Client: The target is a DUF2635 domain-containing protein from Enterobacterales: MFVVPAPERAVREPNSMRMLPDSGAWVPRNAFWLRRLRFKDVLEIPPPSKPAATRQTSAPAALSKQESSS

The starting antibody Fv, numbered sequentially along each chain, is: VH: DVQLQQSGAELVRPGASVKLSCKASGYTFTDNYIHWVKQTPVHGLEWIGAIYPEDGSTAYSQKFKGKATKTADKSSSTAYMELRSLTSEDSAVYYCTIERPSGPYLDYWGQGTLVTVSS VL: DIVMTQSPKSMSMSVGERVTLSCKASENINNFLSWYQQKPEQSPKLLIYGASNRFTGVPDRFTGSGSATDFTLTLSSVQAEDLADYYCGQTYNYPYTFGAGTKLELK

Modelled complex:
């Protein structure tokens, strides 16, 4: 499946320890990634018709996040 | 309540090893990163590495590769860090802390474990 | 490694004064900047995450701002219980790195 980070979210994948790019990536439909979809940490979107040759480095605008309560 | 309870202070000799523990409660242990951080007056806060308990995936700061080994026991919700071949440079307070997979920020910290290496 | 530079190293304040602490990153870390408070003989406590979001239970007098490389923590009115060391830390890339801290002392 192809996913992007939800607004104000950043996801690190445990096997590679890499941050999911803002432009998105192909990820396996495993337990980790299905939980990220369920918790709305990522969004499943249609893949780009071709990989971007140059990705604009755009941080998401600083948005208020609901903090997790303990 | 989210809590990280760390093992007690250690007084050890150079060349020995020590295994520190960090017992978690109040959250889903397996779906959150545990990080370890060293604190000394000289170097301040230094990140050692992370573990993802569900699958045991790890990352280490280059400085601590070969020095530190992290493990996690899912059945007891306990993370461990072993420090080997201890020297006086390893004398520090060691913290465990939690990061959610979608953080990234270190929200809850253990109380710290003082390790003193003396001859 | 991303170097985090904090200033000032220390400052002395009276209760009720406004305090501004600075944290600079050696490269763009977007908003992946946290502020921590550490009181004597205690562990660090998260105050601010994502540059500007107060963590649960943090008083409104603490305000984080900035992005990219330049970040500030502002206390609008310092209280006696705010005596502590304050650290910034980035969680943009491994290794995670921290500033050297700012010691806040009361006059």
């Amino acid at each position: 499946m192809f996913v992007v980070p939800a607004p104000e979210r950043a996801v690190r994948e445990p096997n590679s320890m890499r941050m999911l790019p803002d432009s998105g990536a192909w990820v396996p439909r495993n337990a980790f990634w299905l939980r990220r979809l369920r918790f709305k940490d990522v969004l499943e979107i249609p893949p780009p018709s071709k990989p971007a040759a140059t990705r604009q480095t755009s941080a998401p605008a600083a948005l208020s996040k609901q903090e997790s309560s303990s | 309540d989210v809590q990280l309870q760390q093992s007690g202070a250690e007084l050890v000799r150079p060349g020995a090893s020590v295994k520190l523990s960090c017992k978690a409660s109040g959250y889903t242990f397996t779906d959150n990163y545990i990080h370890w951080v060293k604190q000394t007056p000289v170097h301040g806060l230094e990140w050692i590495g992370a573990i993802y308990p569900e699958d045991g995936s790890t990352a280490y700061s280059q400085k601590f590769k070969g020095k530190a080994t992290k493990t996690a026991d899912k059945s007891s919700s306990t993370a461990y860090m072993e420090l080997r071949s201890l020297t006086s440079e390893d004398s520090a307070v060691y913290y465990c802390t939690i990061e959610r997979p979608s953080g990234p920020y270190l929200d809850y910290w253990g109380q710290g474990t003082l390790v003193t290496v003396s001859s | 490694d991303i170097v985090m530079t904090q200033s000032p190293k220390s400052m002395s304040m009276s209760v009720g004064e406004r305090v501004t602490l600075s944290c600079k990153a050696s490269e763009n870390i977007n908003n992946f900047l946290s502020w921590y408070q550490q009181k004597p003989e205690q562990s660090p406590k998260l105050l601010i995450y994502g540059a500007s979001n107060r963590f649960t239970g943090v008083p409104d007098r603490f305000t984080g701002s900035g992005s990219a490389t330049d970040f500030t923590l502002t206390l609008s009115s310092v209280q006696a219980e705010d005596l502590a060391d304050y650290y910034c830390g980035q969680t943009y890339n491994y290794p995670y790195t921290f500033g050297a801290g700012t010691k806040l002392e009361l006059k």

Nothing here is measured; all structures and effects on binding are a model's predictions.

The first trial changes VL Tyr49 to His and VL Thr56 to Lys, where neither original residue steadily touches the target. Is this a worse binder?

Consultant: No, it is predicted to bind about the same. Neither replacement makes steady contact either, which probably explains it. The starting Fv remains the working design.

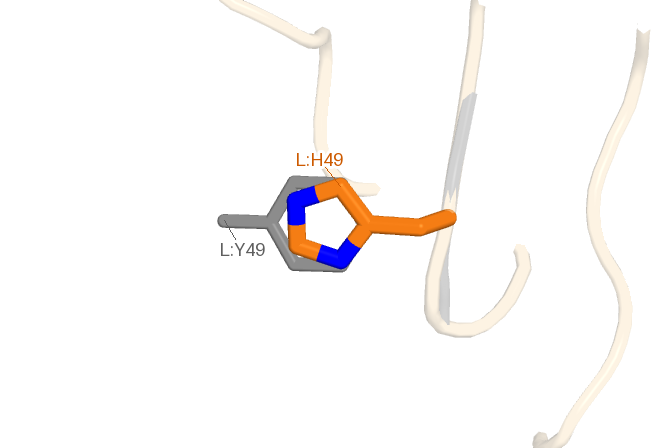
VL Tyr49 to His, with the old side chain gray and the new orange; target residues, blue in close-ups, are too distant to appear. Each close-up shows one of several predicted models, with close polar atoms joined by dashes; the description keeps to bonds found in a majority of the models.

Client: Next come VH Pro101 to Trp and VL Tyr94 to Trp. The proline rests against target Phe32 and Arg36 and shares a backbone hydrogen bond with Arg12; the tyrosine touches target Arg12 and Met17. Should I worry about binding?

Consultant: Yes, it is predicted to worsen. No reliable pose emerges, so crowding by the bulky tryptophans is only a guess.

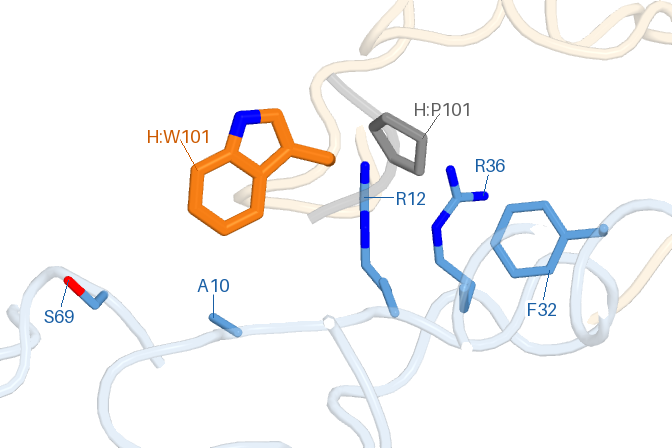
VH Pro101 to Trp, with target Ala10, Arg12, Phe32 and Arg36.

Client: VH Ser102 hydrogen-bonds to target Asp41, while VL Asn30 has no steady partner. Do VH Ser102 to Thr and VL Asn30 to Tyr weaken or strengthen binding?

Consultant: They weaken it in the prediction. The pose is too uncertain to show why.

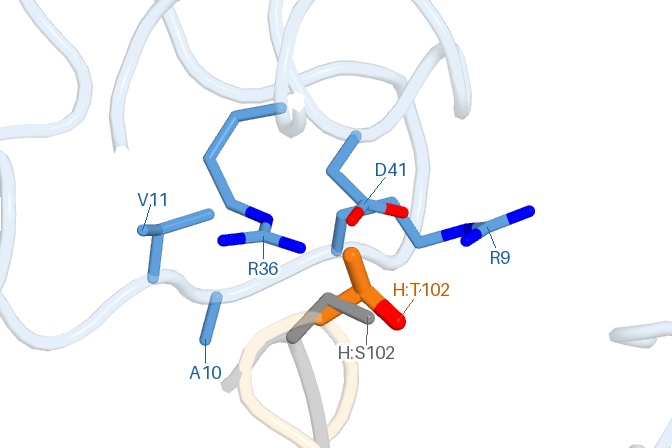
VH Ser102 to Thr, with target Arg9, Ala10, Val11, Arg36 and Asp41.

Client: Is binding lost with VH Pro101 to Leu and VL Tyr96 to Trp? The proline meets target Arg12, Phe32 and Arg36, and the tyrosine hydrogen-bonds to that Arg12.

Consultant: Yes, predicted binding declines. Larger side chains may fit poorly, but there is no dependable pose to check.

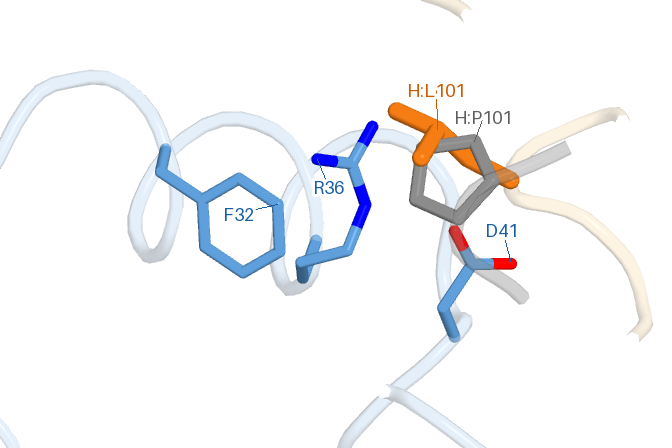
VH Pro101 to Leu, with target Phe32, Arg36 and Asp41.

Client: VH Asp55 grazes target Pro14 and Asn15, and VH Gly103 grazes target Ala10. Would VH Asp55 to Tyr with VH Gly103 to Ser raise or lower binding?

Consultant: Raise it, the model predicts, so both enter the working design. The tyrosine lies against target Pro14 and Asn15 and hydrogen-bonds to Asn30, while the serine stays peripheral. The pose shifts, and VH Glu99 gains a salt bridge to target Arg12. The ring's broader surface plausibly helps, though neither substitution is tested alone.

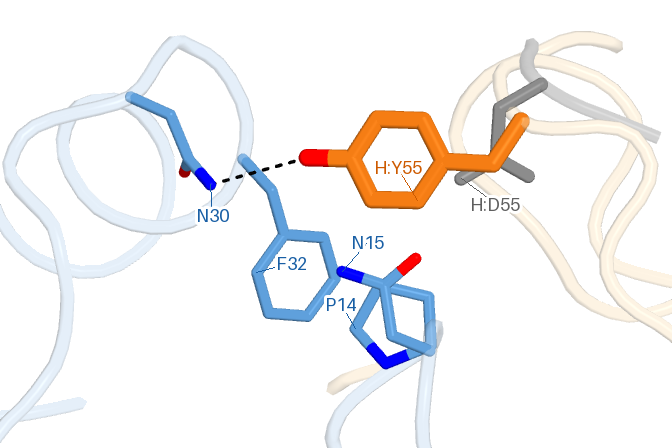
VH Asp55 to Tyr, with target Pro14, Asn15, Asn30 and Phe32.

Client: VH Asp31 forms salt bridges with target Arg35 and Arg36, and VH Ser57 hydrogen-bonds to target Pro14's backbone. Is the binder worse after VH Asp31 to Glu and VH Ser57 to Arg?

Consultant: Yes, it is predicted to bind worse than the working design. The glutamate bridges only to target Arg35. The arginine touches target Pro14, Asn15 and Met17 but lacks the hydrogen bond. Either polar loss could matter.

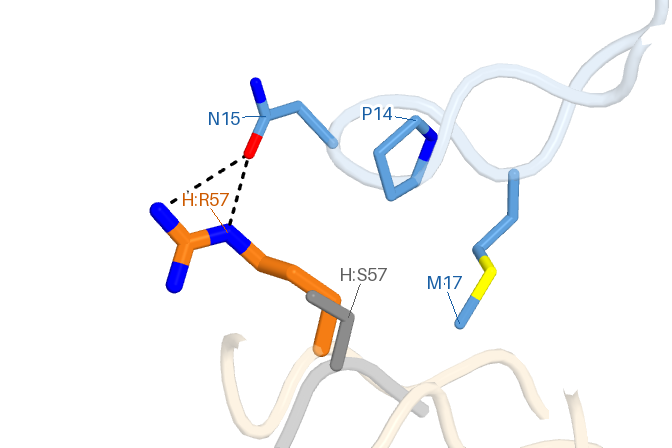
VH Ser57 to Arg, with target Pro14, Asn15 and Met17.

Client: Now take VH Tyr33 to Phe and VH Glu99 to Met. The tyrosine touches target Arg12, Pro14 and Met17 and hydrogen-bonds to Arg12's backbone; the glutamate pairs with that arginine's charge. Should I fear for binding?

Consultant: Yes, it is predicted to worsen greatly. No trustworthy pose remains, though removing a negative charge near target Arg12 may contribute.

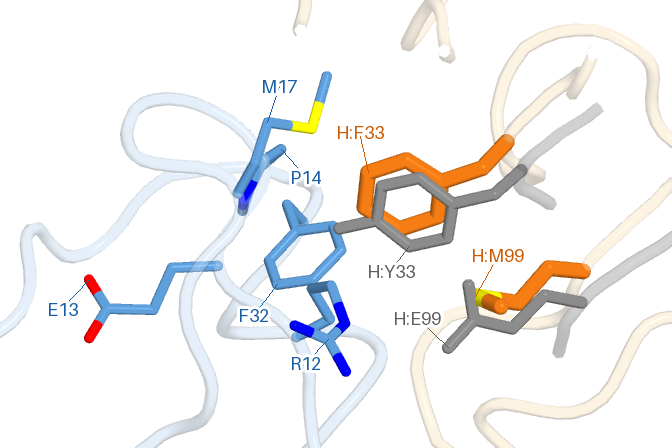
VH Tyr33 to Phe and VH Glu99 to Met, with target Arg12, Pro14 and Met17.

Client: VH Glu54 forms a salt bridge with target Arg35. VH Ser102 touches target Asp41 and shares a backbone hydrogen bond with Ala10. Do VH Glu54 to Asp and VH Ser102 to Gly weaken or strengthen binding?

Consultant: They strengthen predicted binding, and both are kept. That bridge and backbone bond survive. In a shifted pose, VH Arg100 pairs with target Asp41, although it also nears the like-charged Arg9, and three polar links to target Arg12 disappear. Glycine's flexibility may let the loop resettle, but the aspartate could contribute too.

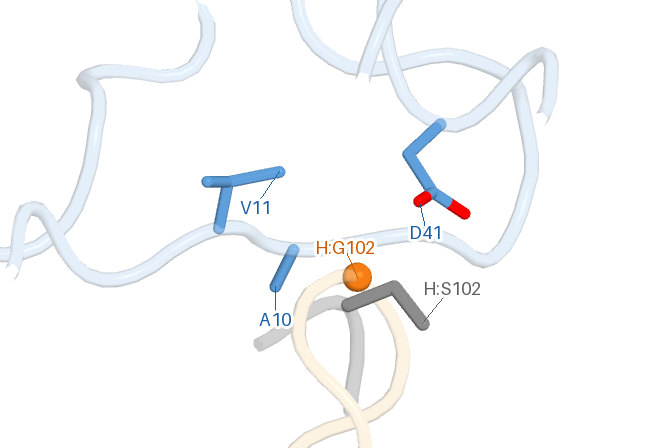
VH Ser102 to Gly, with target Ala10, Val11 and Asp41.

Client: Is binding lost with VH Pro101 to Val and VH Pro104 to Leu? The first proline sits against target Phe32 and Arg36, the second against target Ala10.

Consultant: Yes, computed binding falls sharply. The replacements touch the same partners, but VH Tyr33 loses its packing against target Arg12 and Pro14. Proline's rigidity at VH 101 may help shape the loop.

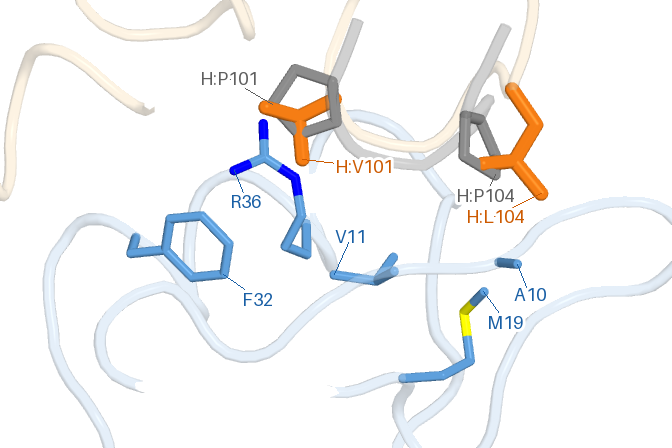
VH Pro101 to Val and VH Pro104 to Leu, with target Ala10, Phe32 and Arg36.

Client: Would VH Tyr33 to Phe with VH Pro104 to Ser raise or lower binding? The tyrosine still hydrogen-bonds to target Arg12 and touches it, Pro14 and Met17; the proline contacts target Ala10.

Consultant: Raise it, by prediction, and both carry forward. Phenylalanine keeps the packing without the hydrogen bond, and serine only brushes target Ala10. As the pose moves, VH Arg100 reaches target Phe39, VH Pro101's backbone bonds to target Arg36, and VL Phe32 meets target Glu8. These gains may outweigh losses that include VH Asp54's salt bridge.

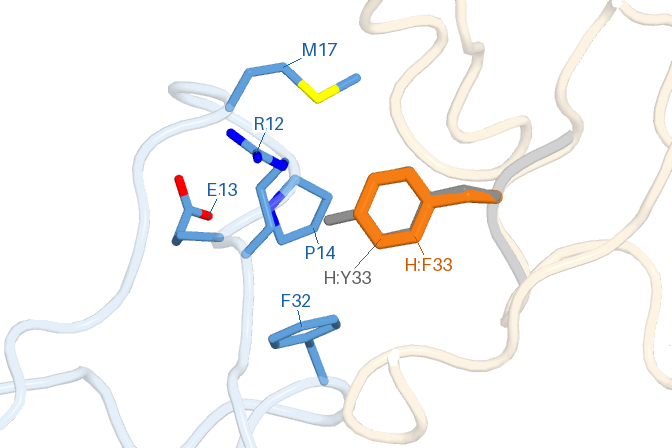
VH Tyr33 to Phe, with target Arg12, Pro14 and Met17.

Client: Is the binder worse after VH Thr28 to Asp and VL Asn53 to Lys? Neither original has a lasting target contact.

Consultant: No, modelled binding is about the same, so neither is kept. The lysine forms a salt bridge with target Glu8, while the aspartate finds no partner. Competition from water may make that bridge worth little.

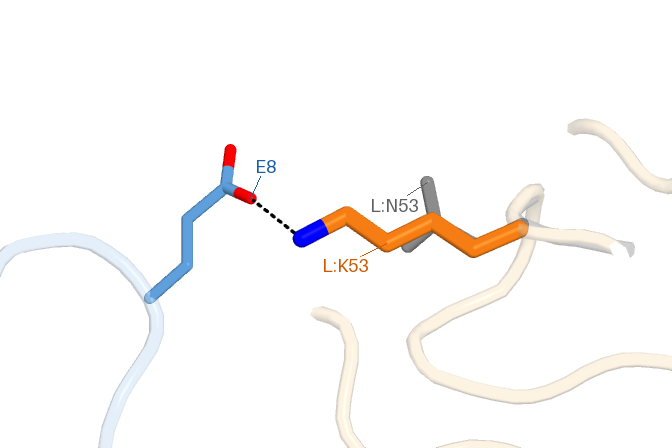
VL Asn53 to Lys, with target Glu8.

Client: What about VL Asn53 to Lys with VL Tyr92 to Val, again replacing residues without steady contacts? Should I be worried?

Consultant: No, predicted binding seems unaffected, and the working design stands. The bridge to target Glu8 reappears without evident benefit, and the valine only skims target Arg12.

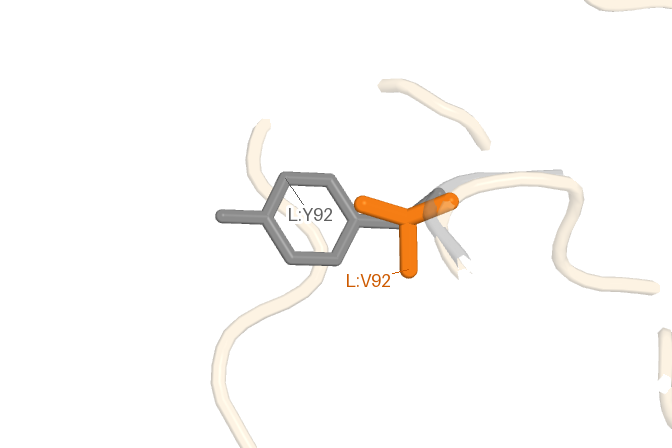
VL Tyr92 to Val, with no target residue near enough to draw.

Client: Do VL Thr91 to Ser and VL Tyr96 to Phe weaken or strengthen binding? Neither residue steadily contacts the target in the working design.

Consultant: They are predicted to weaken it. Both replacements reach target Arg12, serine through a backbone hydrogen bond and phenylalanine by packing. However, VH Arg100 leaves target Phe39 and VH Pro101 loses its bond to target Arg36, possibly a poor exchange.

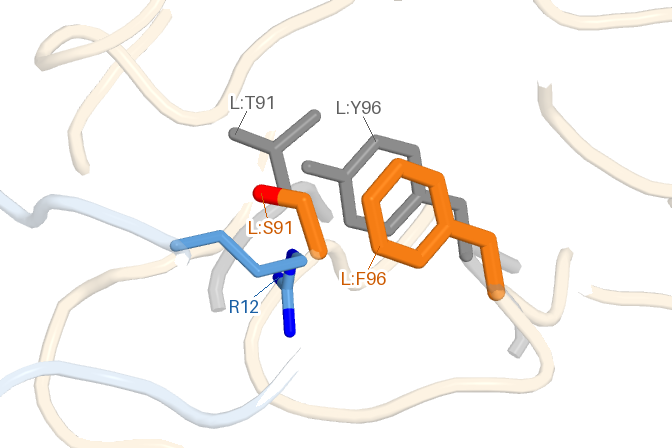
VL Thr91 to Ser and VL Tyr96 to Phe, with target Arg12.

Client: VH Phe33 lies against target Arg12, Pro14 and Met17, and VL Asn31 grazes target Glu8. Is binding lost with VH Phe33 to Tyr and VL Asn31 to Ser?

Consultant: Yes, it declines in the model. Tyrosine restores the hydrogen bond to target Arg12's backbone, and serine has no steady contact. These contacts don't readily explain the decline.

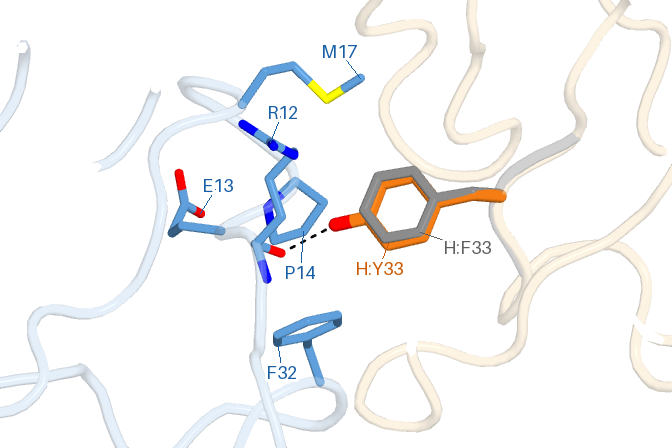
VH Phe33 to Tyr, with target Arg12, Pro14 and Met17.

Client: Would VL Asn30 to Asp with VL Tyr96 to Phe raise or lower binding? Both originals lack a regular target partner.

Consultant: The expectation is lower. The aspartate sits near target Asp22, where like charges may repel. Phenylalanine again meets target Arg12, and the same VH links to target Phe39 and Arg36 vanish, casting suspicion on this repeated substitution.

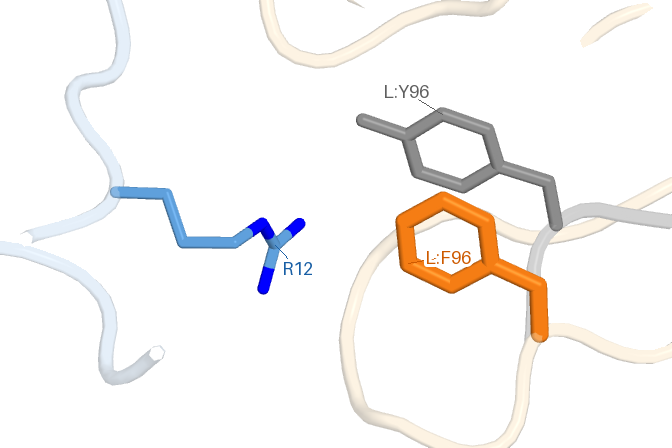
VL Tyr96 to Phe, with target Arg12.

Client: VH Ser57 hydrogen-bonds to target Pro14's backbone; VH Pro101 touches target Phe32 and Arg36, bonding to the latter. Is the binder worse after VH Ser57 to Tyr and VH Pro101 to Val?

Consultant: Yes, it is predicted to bind far worse. Tyrosine contacts target Pro14 and Asn15, and valine keeps the proline's packing, but both hydrogen bonds go and the pose shifts. Packing alone seems a poor replacement.

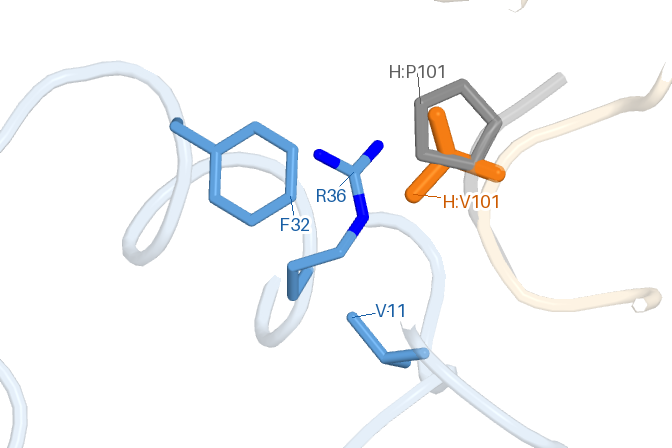
VH Pro101 to Val, with target Val11, Phe32 and Arg36.

Client: I'm worried about VH Ser57 to Val with VL Tyr94 to Phe. The serine bonds to target Pro14, and the tyrosine rests on target Arg12. Should I be?

Consultant: Yes, binding is predicted to worsen. Valine touches target Pro14 without the hydrogen bond, and phenylalanine contacts target Arg12 and Met17. The missing serine hydroxyl may matter, as may a shift that costs the Phe39 contact and a hydrogen bond to Arg36 on the target.

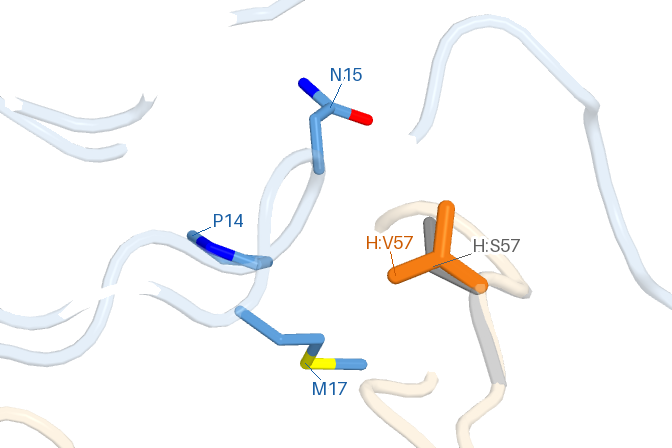
VH Ser57 to Val, with target Pro14, Asn15 and Met17.

Client: Which design is best overall?

Consultant: The working design with six VH substitutions: Tyr33 to Phe, Glu54 to Asp, Asp55 to Tyr, Ser102 to Gly, Gly103 to Ser and Pro104 to Ser. It is predicted to bind far better than the start, with moderate confidence in its interface.

Its sequence is: VH: DVQLQQSGAELVRPGASVKLSCKASGYTFTDNFIHWVKQTPVHGLEWIGAIYPDYGSTAYSQKFKGKATKTADKSSSTAYMELRSLTSEDSAVYYCTIERPGSSYLDYWGQGTLVTVSS VL: DIVMTQSPKSMSMSVGERVTLSCKASENINNFLSWYQQKPEQSPKLLIYGASNRFTGVPDRFTGSGSATDFTLTLSSVQAEDLADYYCGQTYNYPYTFGAGTKLELK

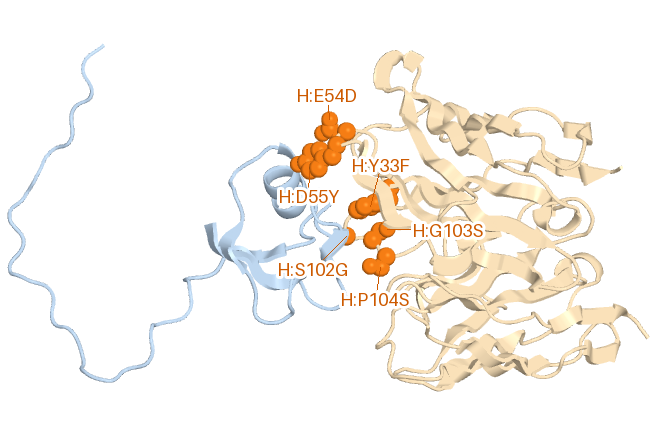
The final complex, with the target pale blue, the binder pale orange and the changed side chains as orange spheres.

Client: What does this target want from a binder?

Consultant: The predictions favor aromatic rings along the target's loop from Arg12 to Asn15 and the nearby Met17, supplied by VH Phe33, Tyr52 and Tyr55 and VL Tyr94, with small, polar VH Ser57 bonding to the loop's backbone. At the target's helix, they favor acidic VH Asp31 against Arg35 and Arg36, rigid VH Pro101 against Phe32 and Arg36, and long, basic VH Arg100 reaching Phe39 and the neighbouring Asp41. Small residues at VH 102 to 104 seem to suit that arrangement.

They argue against replacing VH Pro101, VH Ser57, VL Tyr94 or VL Tyr96, and show no gain from a salt bridge to target Glu8. Because the substitutions come in pairs, each single-position preference remains an inference.